# Shaping a nanobody against a response regulator domain

The starting design is a nanobody (VHH) set against a helical face of a response regulatory domain-containing protein. All structures and effects on binding here are model estimates, untested by experiment.

Target sequence: MRKILAVDDDKDILEVLQFILEDSGYQVDTLSDGHQLFECLNNSLPDLILMDIMLNGLDGRDLCKNVKLNIKTHSIPVIMISASHTISDVLKQDCAPDDFLAKPFDINILLNKIQRQFAA

Starting nanobody: QVQLQESGGGLVQAGGSLRLSCAASGSNVSNGVMGWYRQAPGKEREFVAAITGSGYAMYADSVKGRFTISRDNAKNTVYLQMNSLKPEDTAVYYCAVLIKGDIPTNYWGQGTQVTVSS

Structure prediction before any mutation:
């Protein structure tokens, strides 16, 4: 069973993502406080990370960069989720994410992007 | 253990409306995510809508603006108001509940048939 870590400061979004992704056969862990990301990763490595760009007090793009620079975590696919037109800024950063998705997003598009990361 | 009972399905003409209900029994349902999936003949089951215990709702793009999900936590019941129905909405509609930490975490109803004639 593949494990997905979903990082978003909105608890309602995390609960709905868990509902949908667990129905699709994934194990889902949620994290609402991005400051705890690397403690979480040190305890357990997911097979994929869903990460919101706008995390209260943090920028998910910086967290993604740090995931991709870390020898223990750099191979974990990261899909960035953006509520806005910041997708071009994501593409300009070192250690860019493996994919991105604009909010509001279609659930089927999210599931397809996840499937593609696991099929590679 | 959670049991789910859907009701409100039936036959309706295109452009019409139906309201589905799903009553849940069991502990901790009020804290769970409740929602609806549907399966048309020969197709995979697909997500329709979900609502959290706090009332945050999310919809599939194909139903957004036409369907409204709501819940009554006192009755442990979720509703799906389906307006402007189209023939492509024809499916068996399944109620689902996710309760984090429970085993199993996902619970399913038996389904209710919705048929939209042109």
């Amino acid at each position: 069973m593949r494990k997905i870590l979903a990082v978003d400061d909105d608890k309602d979004i995390l609960e709905v993502l868990q509902f949908i992704l667990e129905d699709s056969g994934y194990q889902v862990d949620t994290l609402s406080d991005g400051h705890q990301l690397f403690e979480c990763l040190n305890n357990s490595l997911p097979d994929l990370i869903l990460m919101d760009i706008m995390l209260n007090g943090l920028d998910g793009r910086d967290l993604c960069k740090n995931v991709k620079l870390n020898i223990k975590t750099h191979s974990i696919p990261v899909i960035m989720i953006s509520a806005s037109h910041t997708i071009s800024d994501v593409l300009k950063q070192d250690c860019a994410p493996d994919d991105f998705l604009a909010k509001p997003f279609d659930i089927n598009i999210l599931l397809n992007k996840i499937q593609r990361q696991f099929a590679a | 253990q959670v049991q789910l009972q859907e009701s409100g399905g039936g036959l309706v003409q295109a452009g019409g409306s139906l309201r589905l209900s799903c009553a849940a029994s069991g502990s901790n349902v009020s804290n769970g995510v409740m929602g609806w999936y549907r399966q048309a003949p020969g197709k995979e089951r697909e997500f329709v809508a979900a609502i959290t215990g706090s009332g945050y709702a999310m919809y599939a793009d194909s139903v957004k603006g036409r369907f409204t999900i709501s819940r009554d936590n006192a009755k442990n019941t979720v509703y799906l108001q389906m307006n402007s129905l189209k023939p492509e909405d024809t499916a068996v509609y399944y109620c689902a509940v996710l309760i984090k930490g429970d085993i199993p975490t996902n619970y399913w109803g038996q389904g209710t048939q919705v048929t939209v004639s042109s």

Numbering runs sequentially along each chain, without an antibody scheme. Nanobody V33, Y37, F47, A50, A96 and L98 surround target F19. CDR2 meets target D12, I13, V16 and I107, while framework R45 forms a salt bridge with target D23. Each design alters the nanobody and is compared with the baseline, the best design so far.

## 1. T52Y

CDR2's T52 packs against target D12 and hydrogen-bonds to it. What is the predicted verdict on T52Y?

Strongly unfavourable. The model finds no reliable binding position, probably because tyrosine's ring cannot fit where the short threonine reaches the aspartate.

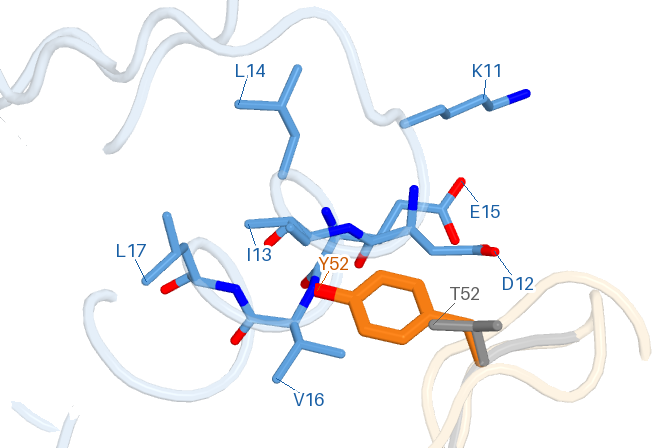
T52Y (old side chain gray, new orange) overlaid on the earlier pose, with target residues including D12, E15 and V16 in blue. In every panel, a dashed line is a polar contact in that particular model; the discussion ignores those that don't recur across predictions.

## 2. V97L

V97 in CDR3 only grazes target F19. Would V97L be preferred over the baseline?

No; neither is predicted to bind better. Leucine is just as peripheral, which may explain the tolerance. Nanobody K100 gains a salt bridge to target E15 and nanobody P104 meets target E22, without net benefit. Valine stays.

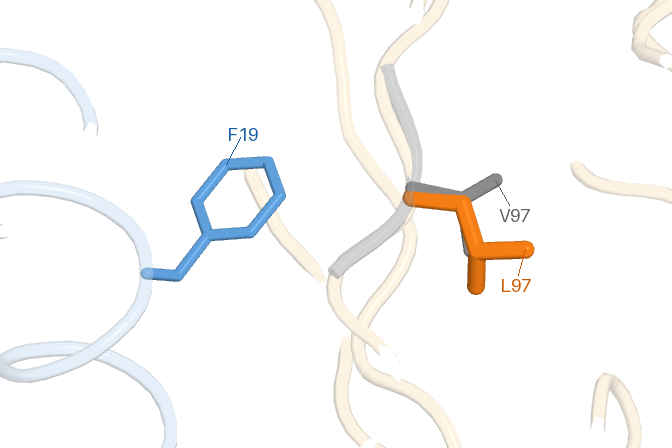
V97L beside target F19.

## 3. S54K

S54 in CDR2 hydrogen-bonds to target D12. Does S54K retain, exceed or fall short of the baseline's binding?

It is predicted to retain it. Lysine only brushes D12, while nanobody K100 and P104 again engage target E15 and E22. The serine's bond may be dispensable, or offset by these gains. The baseline is unchanged.

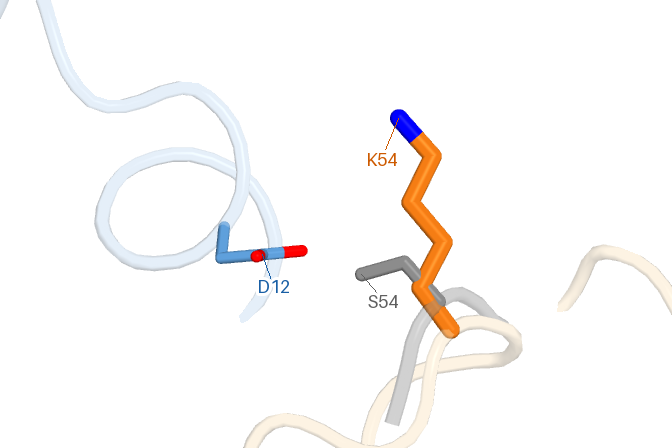
S54K beside target D12.

## 4. L98N

CDR3's L98 rests against target F19 and E22. Verdict on L98N?

Detrimental to predicted binding. Asparagine still touches F19 and hydrogen-bonds to E22, but that bond apparently cannot replace leucine's nonpolar cover over the aromatic ring.

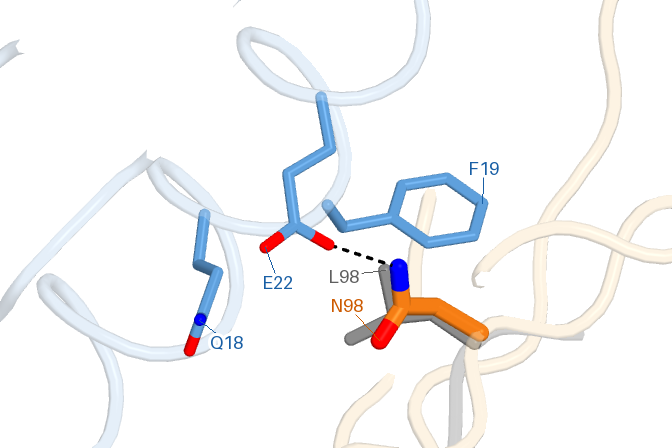
L98N with target Q18, F19 and E22.

## 5. G35S+Y56K

CDR1's G35 lies at the edge of target F19, and CDR2's Y56 covers target D12, I13 and V16. Weaker or stronger with G35S+Y56K?

Much weaker, the model predicts, and no dependable pose emerges. Losing the broad tyrosine ring is a plausible cause, but the two substitutions cannot be separated here.

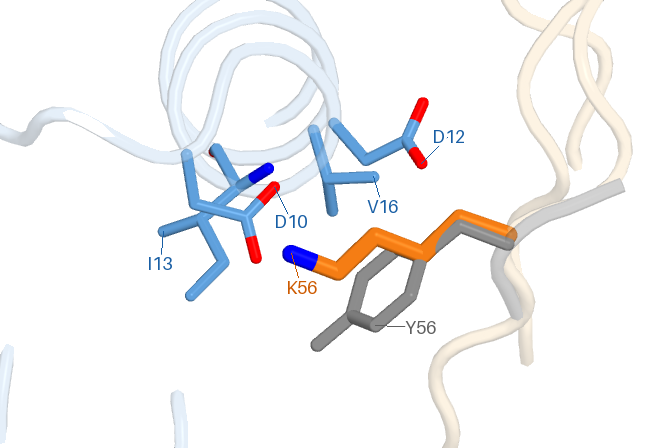
Y56K overlaid on the earlier pose, near target D12, I13 and V16.

## 6. Y56H

Histidine offers a different ring for Y56's place over target D12, I13 and V16. How would you judge Y56H?

Very unfavourable for predicted binding, with the nanobody's placement left uncertain. The smaller, more polar ring probably covers I13 and V16 poorly.

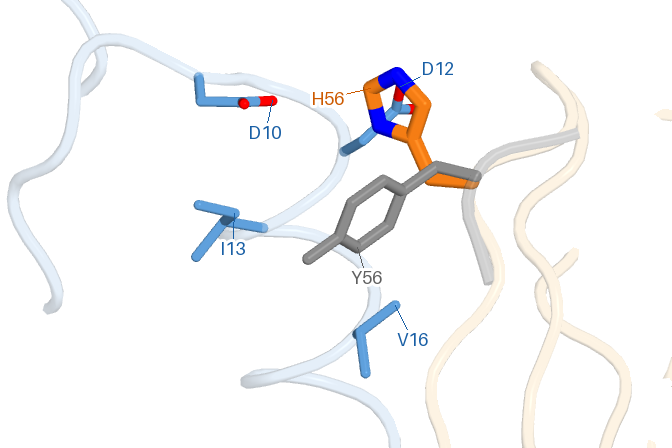
Y56H overlaid on the earlier pose, near target D12, I13 and V16.

## 7. N31D

N31 in CDR1 makes no lasting contact with the target. Would N31D be preferred over the baseline?

Yes, it is predicted to bind better, and it becomes the baseline. Aspartate makes no lasting contact either, so the contacts leave the gain unexplained.

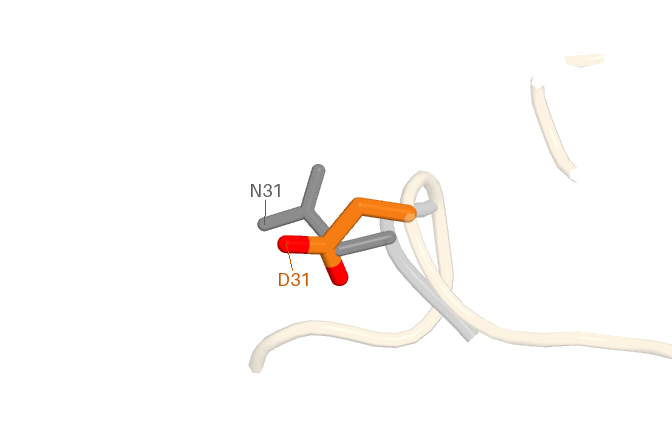
N31D, with no target residue close enough to show.

## 8. Y56R

Y56 packs on target I13, V16 and the acidic D12. Does Y56R retain, exceed or fall short of the baseline's binding?

It falls far short in the prediction and has no convincing pose. Arginine could in principle pair with D12, but the results at this position suggest that tyrosine's packing matters more than complementary charge.

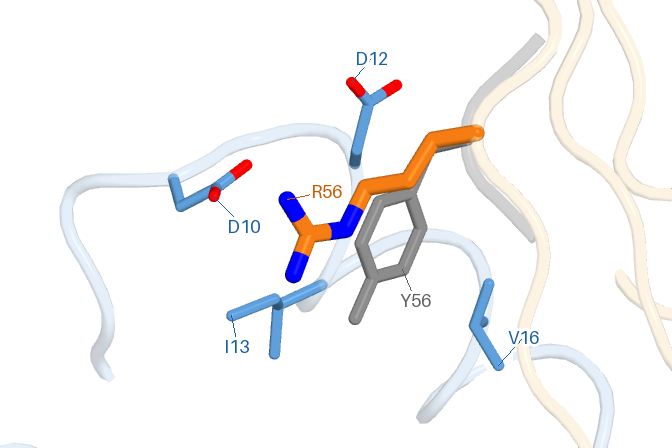
Y56R overlaid on the earlier pose, near target D10, D12, I13 and V16.

## 9. M58H

CDR2's M58 nestles against target V16, F105 and I107. Verdict on M58H?

Severely detrimental to predicted binding; the model cannot place the nanobody with confidence. A rigid, polar ring seems a poor replacement for flexible methionine in this hydrophobic patch.

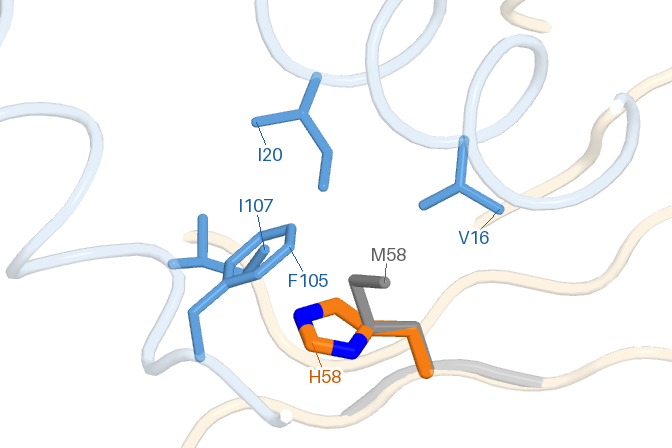
M58H overlaid on the earlier pose, among target V16, I20, F105 and I107.

## 10. N28D+N106T

CDR1's N28 has no consistent target contact, and CDR3's N106 just skims target F19, E22 and D23. Weaker or stronger with N28D+N106T?

Stronger, by prediction, and both substitutions are carried forward. Neither new residue steadily touches the target. The contacts offer no clear reason, and neither substitution can be credited alone.

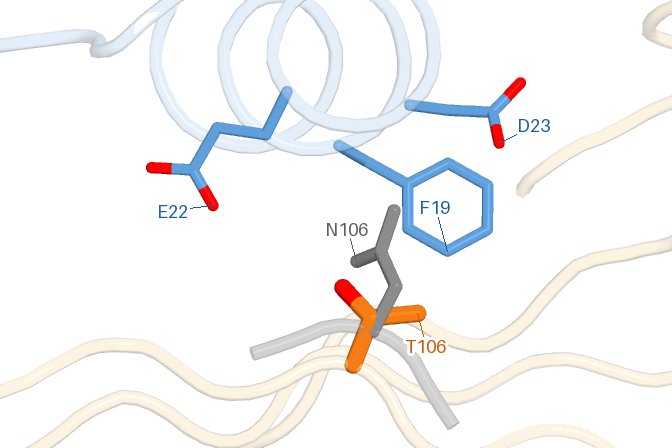
N106T near target F19, E22 and D23.

## 11. V33A

V33 in CDR1 presses against target E15 and F19. What verdict would you give V33A?

Strongly unfavourable; predicted binding drops sharply. Alanine keeps both contacts and adds a backbone hydrogen bond to E15, which nanobody T52 also now touches. However, nanobody F47 loses target F19, suggesting that valine's bulk helps hold the pocket in shape.

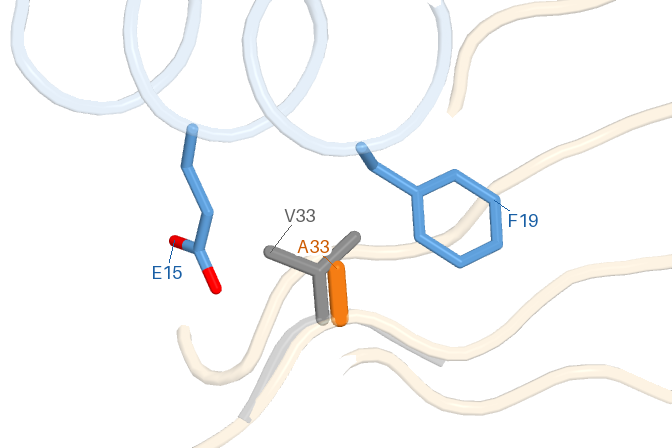
V33A with target E15 and F19.

## 12. S54Q+P104L

Nanobody S54 hydrogen-bonds to target D12, and CDR3's P104 lightly touches target Q18 and E22. Would S54Q+P104L be preferred?

No, the baseline is predicted to bind far better. Glutamine only grazes target D12 and E15, while leucine packs on Q18 and E22. Since S54K loses the same bond without harm, suspicion falls on removing the loop-stiffening proline, though neither substitution is tested alone.

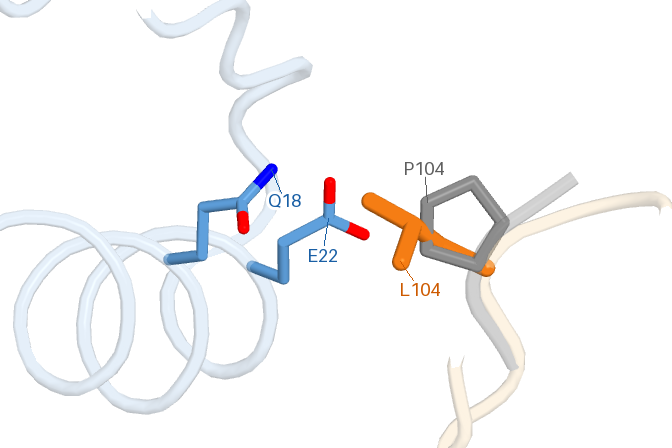
P104L beside target Q18 and E22.

## 13. G35S+S54T

Nanobody G35 borders target F19, and S54 bonds to target D12. Does G35S+S54T retain, exceed or fall short of the baseline's binding?

Its predicted binding falls far short, with no trustworthy pose. Threonine preserves a hydroxyl, whereas serine at 35 might crowd the F19 pocket. Both designs containing G35S fare badly, but neither isolates it.

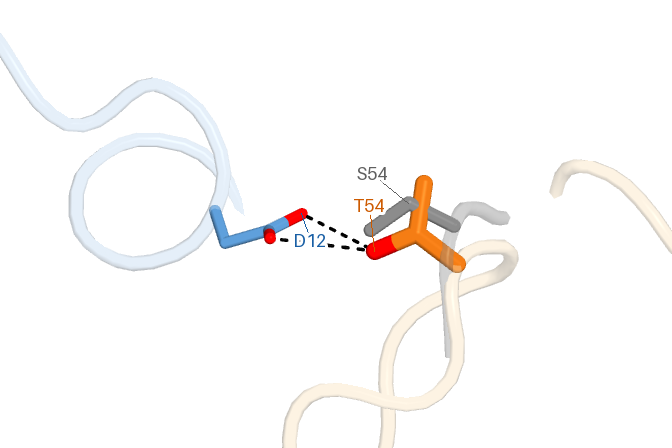
S54T beside target D12.

## 14. V33F+A96W

Nanobody V33 contacts target E15 and F19, and CDR3's A96 also packs on F19. Verdict on V33F+A96W?

Highly detrimental in the model, which settles on no clear binding position. Two large aromatic side chains probably fill the space that F19 needs, although their separate effects are unknown.

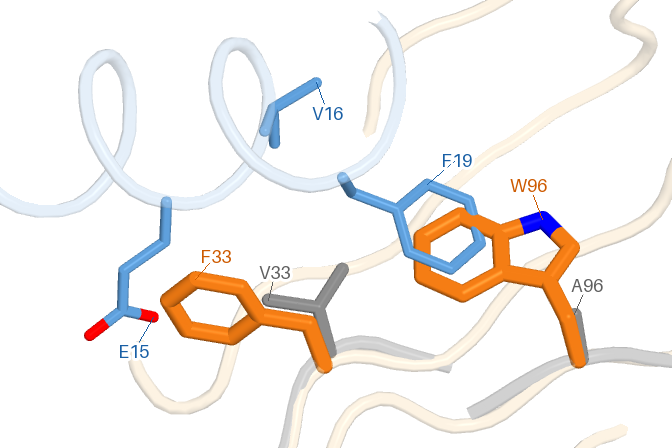
V33F+A96W overlaid on the earlier pose, near target E15, V16 and F19.

## 15. G32D

CDR1's G32 has no regular contact with the target. Weaker or stronger with G32D?

Predicted to be stronger, so it joins the baseline. Aspartate also stays clear of the target, and neighbouring V33 loses its contact with target E15. An effect on loop shape is possible, but the contacts do not explain the gain.

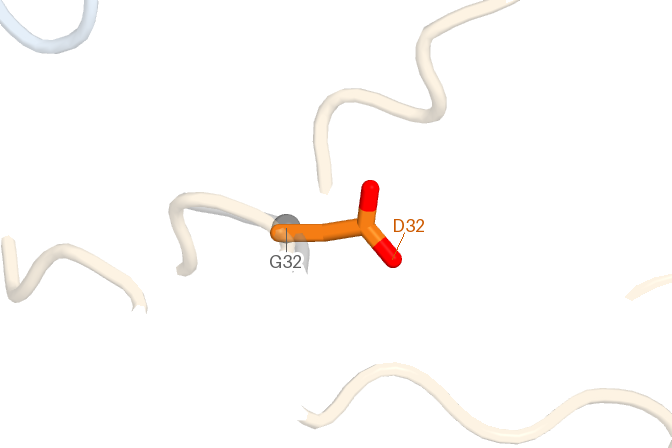
G32D, with no target residue near enough to draw.

## 16. V33L

Nanobody V33 now packs only on target F19. How would you judge V33L?

Very unfavourable; computed binding goes down steeply. Leucine reaches target E15, V16 and F19, and nanobody P104 meets target Q18, so more contact need not mean a better fit. With alanine also faring badly, the site appears to need valine's size and shape.

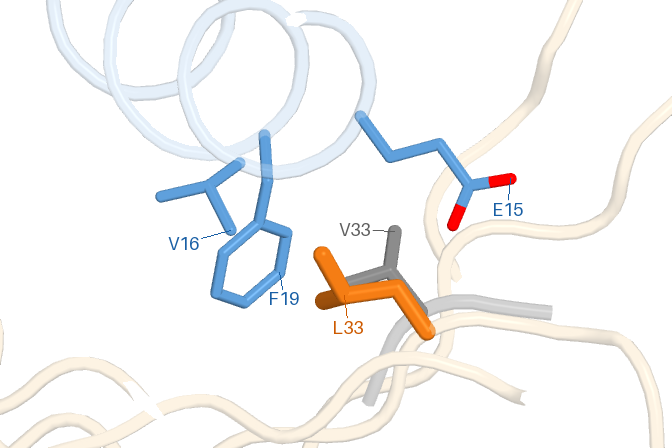
V33L with target E15, V16 and F19.

## 17. M58K

Nanobody M58 lies against target V16 and I107. Would M58K be preferred over the baseline?

No, the baseline is expected to bind better. Lysine keeps both contacts, adds target F105 and hydrogen-bonds to its backbone. Its flexible chain may fit better than histidine's ring, but a charge in this nonpolar patch probably costs more than the bond returns.

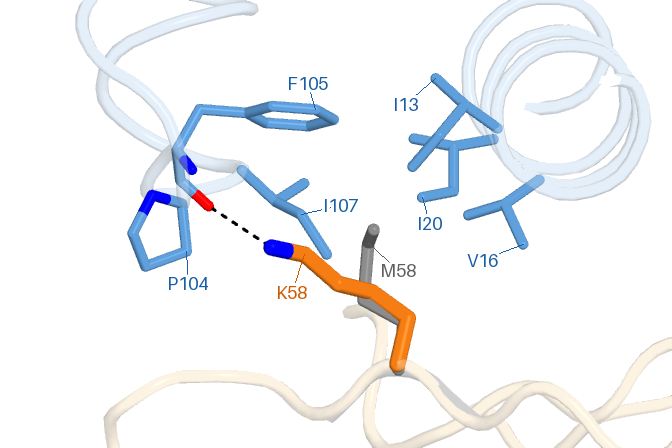
M58K among target residues including V16, F105 and I107.

## What the target wants

The best design carries N28D+N31D+G32D+N106T. It is predicted to bind far better than the start, with moderate confidence in its interface.

Final nanobody: QVQLQESGGGLVQAGGSLRLSCAASGSDVSDDVMGWYRQAPGKEREFVAAITGSGYAMYADSVKGRFTISRDNAKNTVYLQMNSLKPEDTAVYYCAVLIKGDIPTTYWGQGTQVTVSS

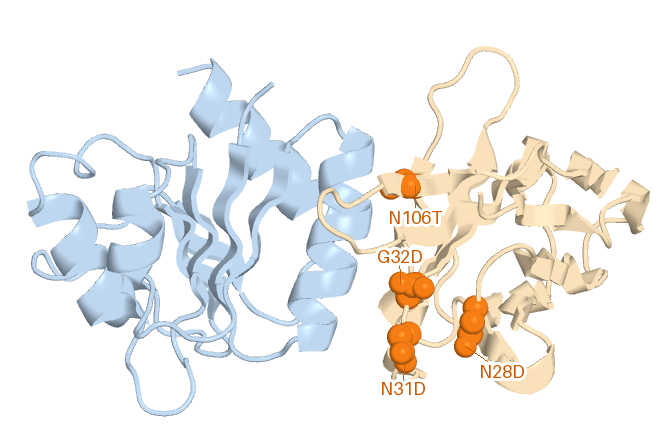
The final complex, with the target pale blue, the nanobody pale orange and the side chains changed from the start as orange spheres.

The predictions favor a snug, largely nonpolar pocket for target F19, with valine at nanobody position 33 and leucine at 98, alongside Y37, F47, A50 and A96. In CDR2 they favor a small hydrogen-bonding threonine at 52 for target D12, tyrosine at 56 over target I13 and V16, and methionine at 58 against target V16 and I107. Salt bridges from nanobody R45 to target D23 and K100 to target E15 flank this core, though neither is tested directly.

The modelled gains all come from outside the core, and each includes an aspartate in CDR1, even though the target face is itself acidic. Their mechanism remains unclear. Lysine at 54 and leucine at 97 are tolerated. The predictions argue against resizing V33, adding bulk at 52, or trading the packing at 56, 58 and 98 for polar or charged groups. Changing G35, A96 or P104 calls for caution, on the evidence of paired substitutions only.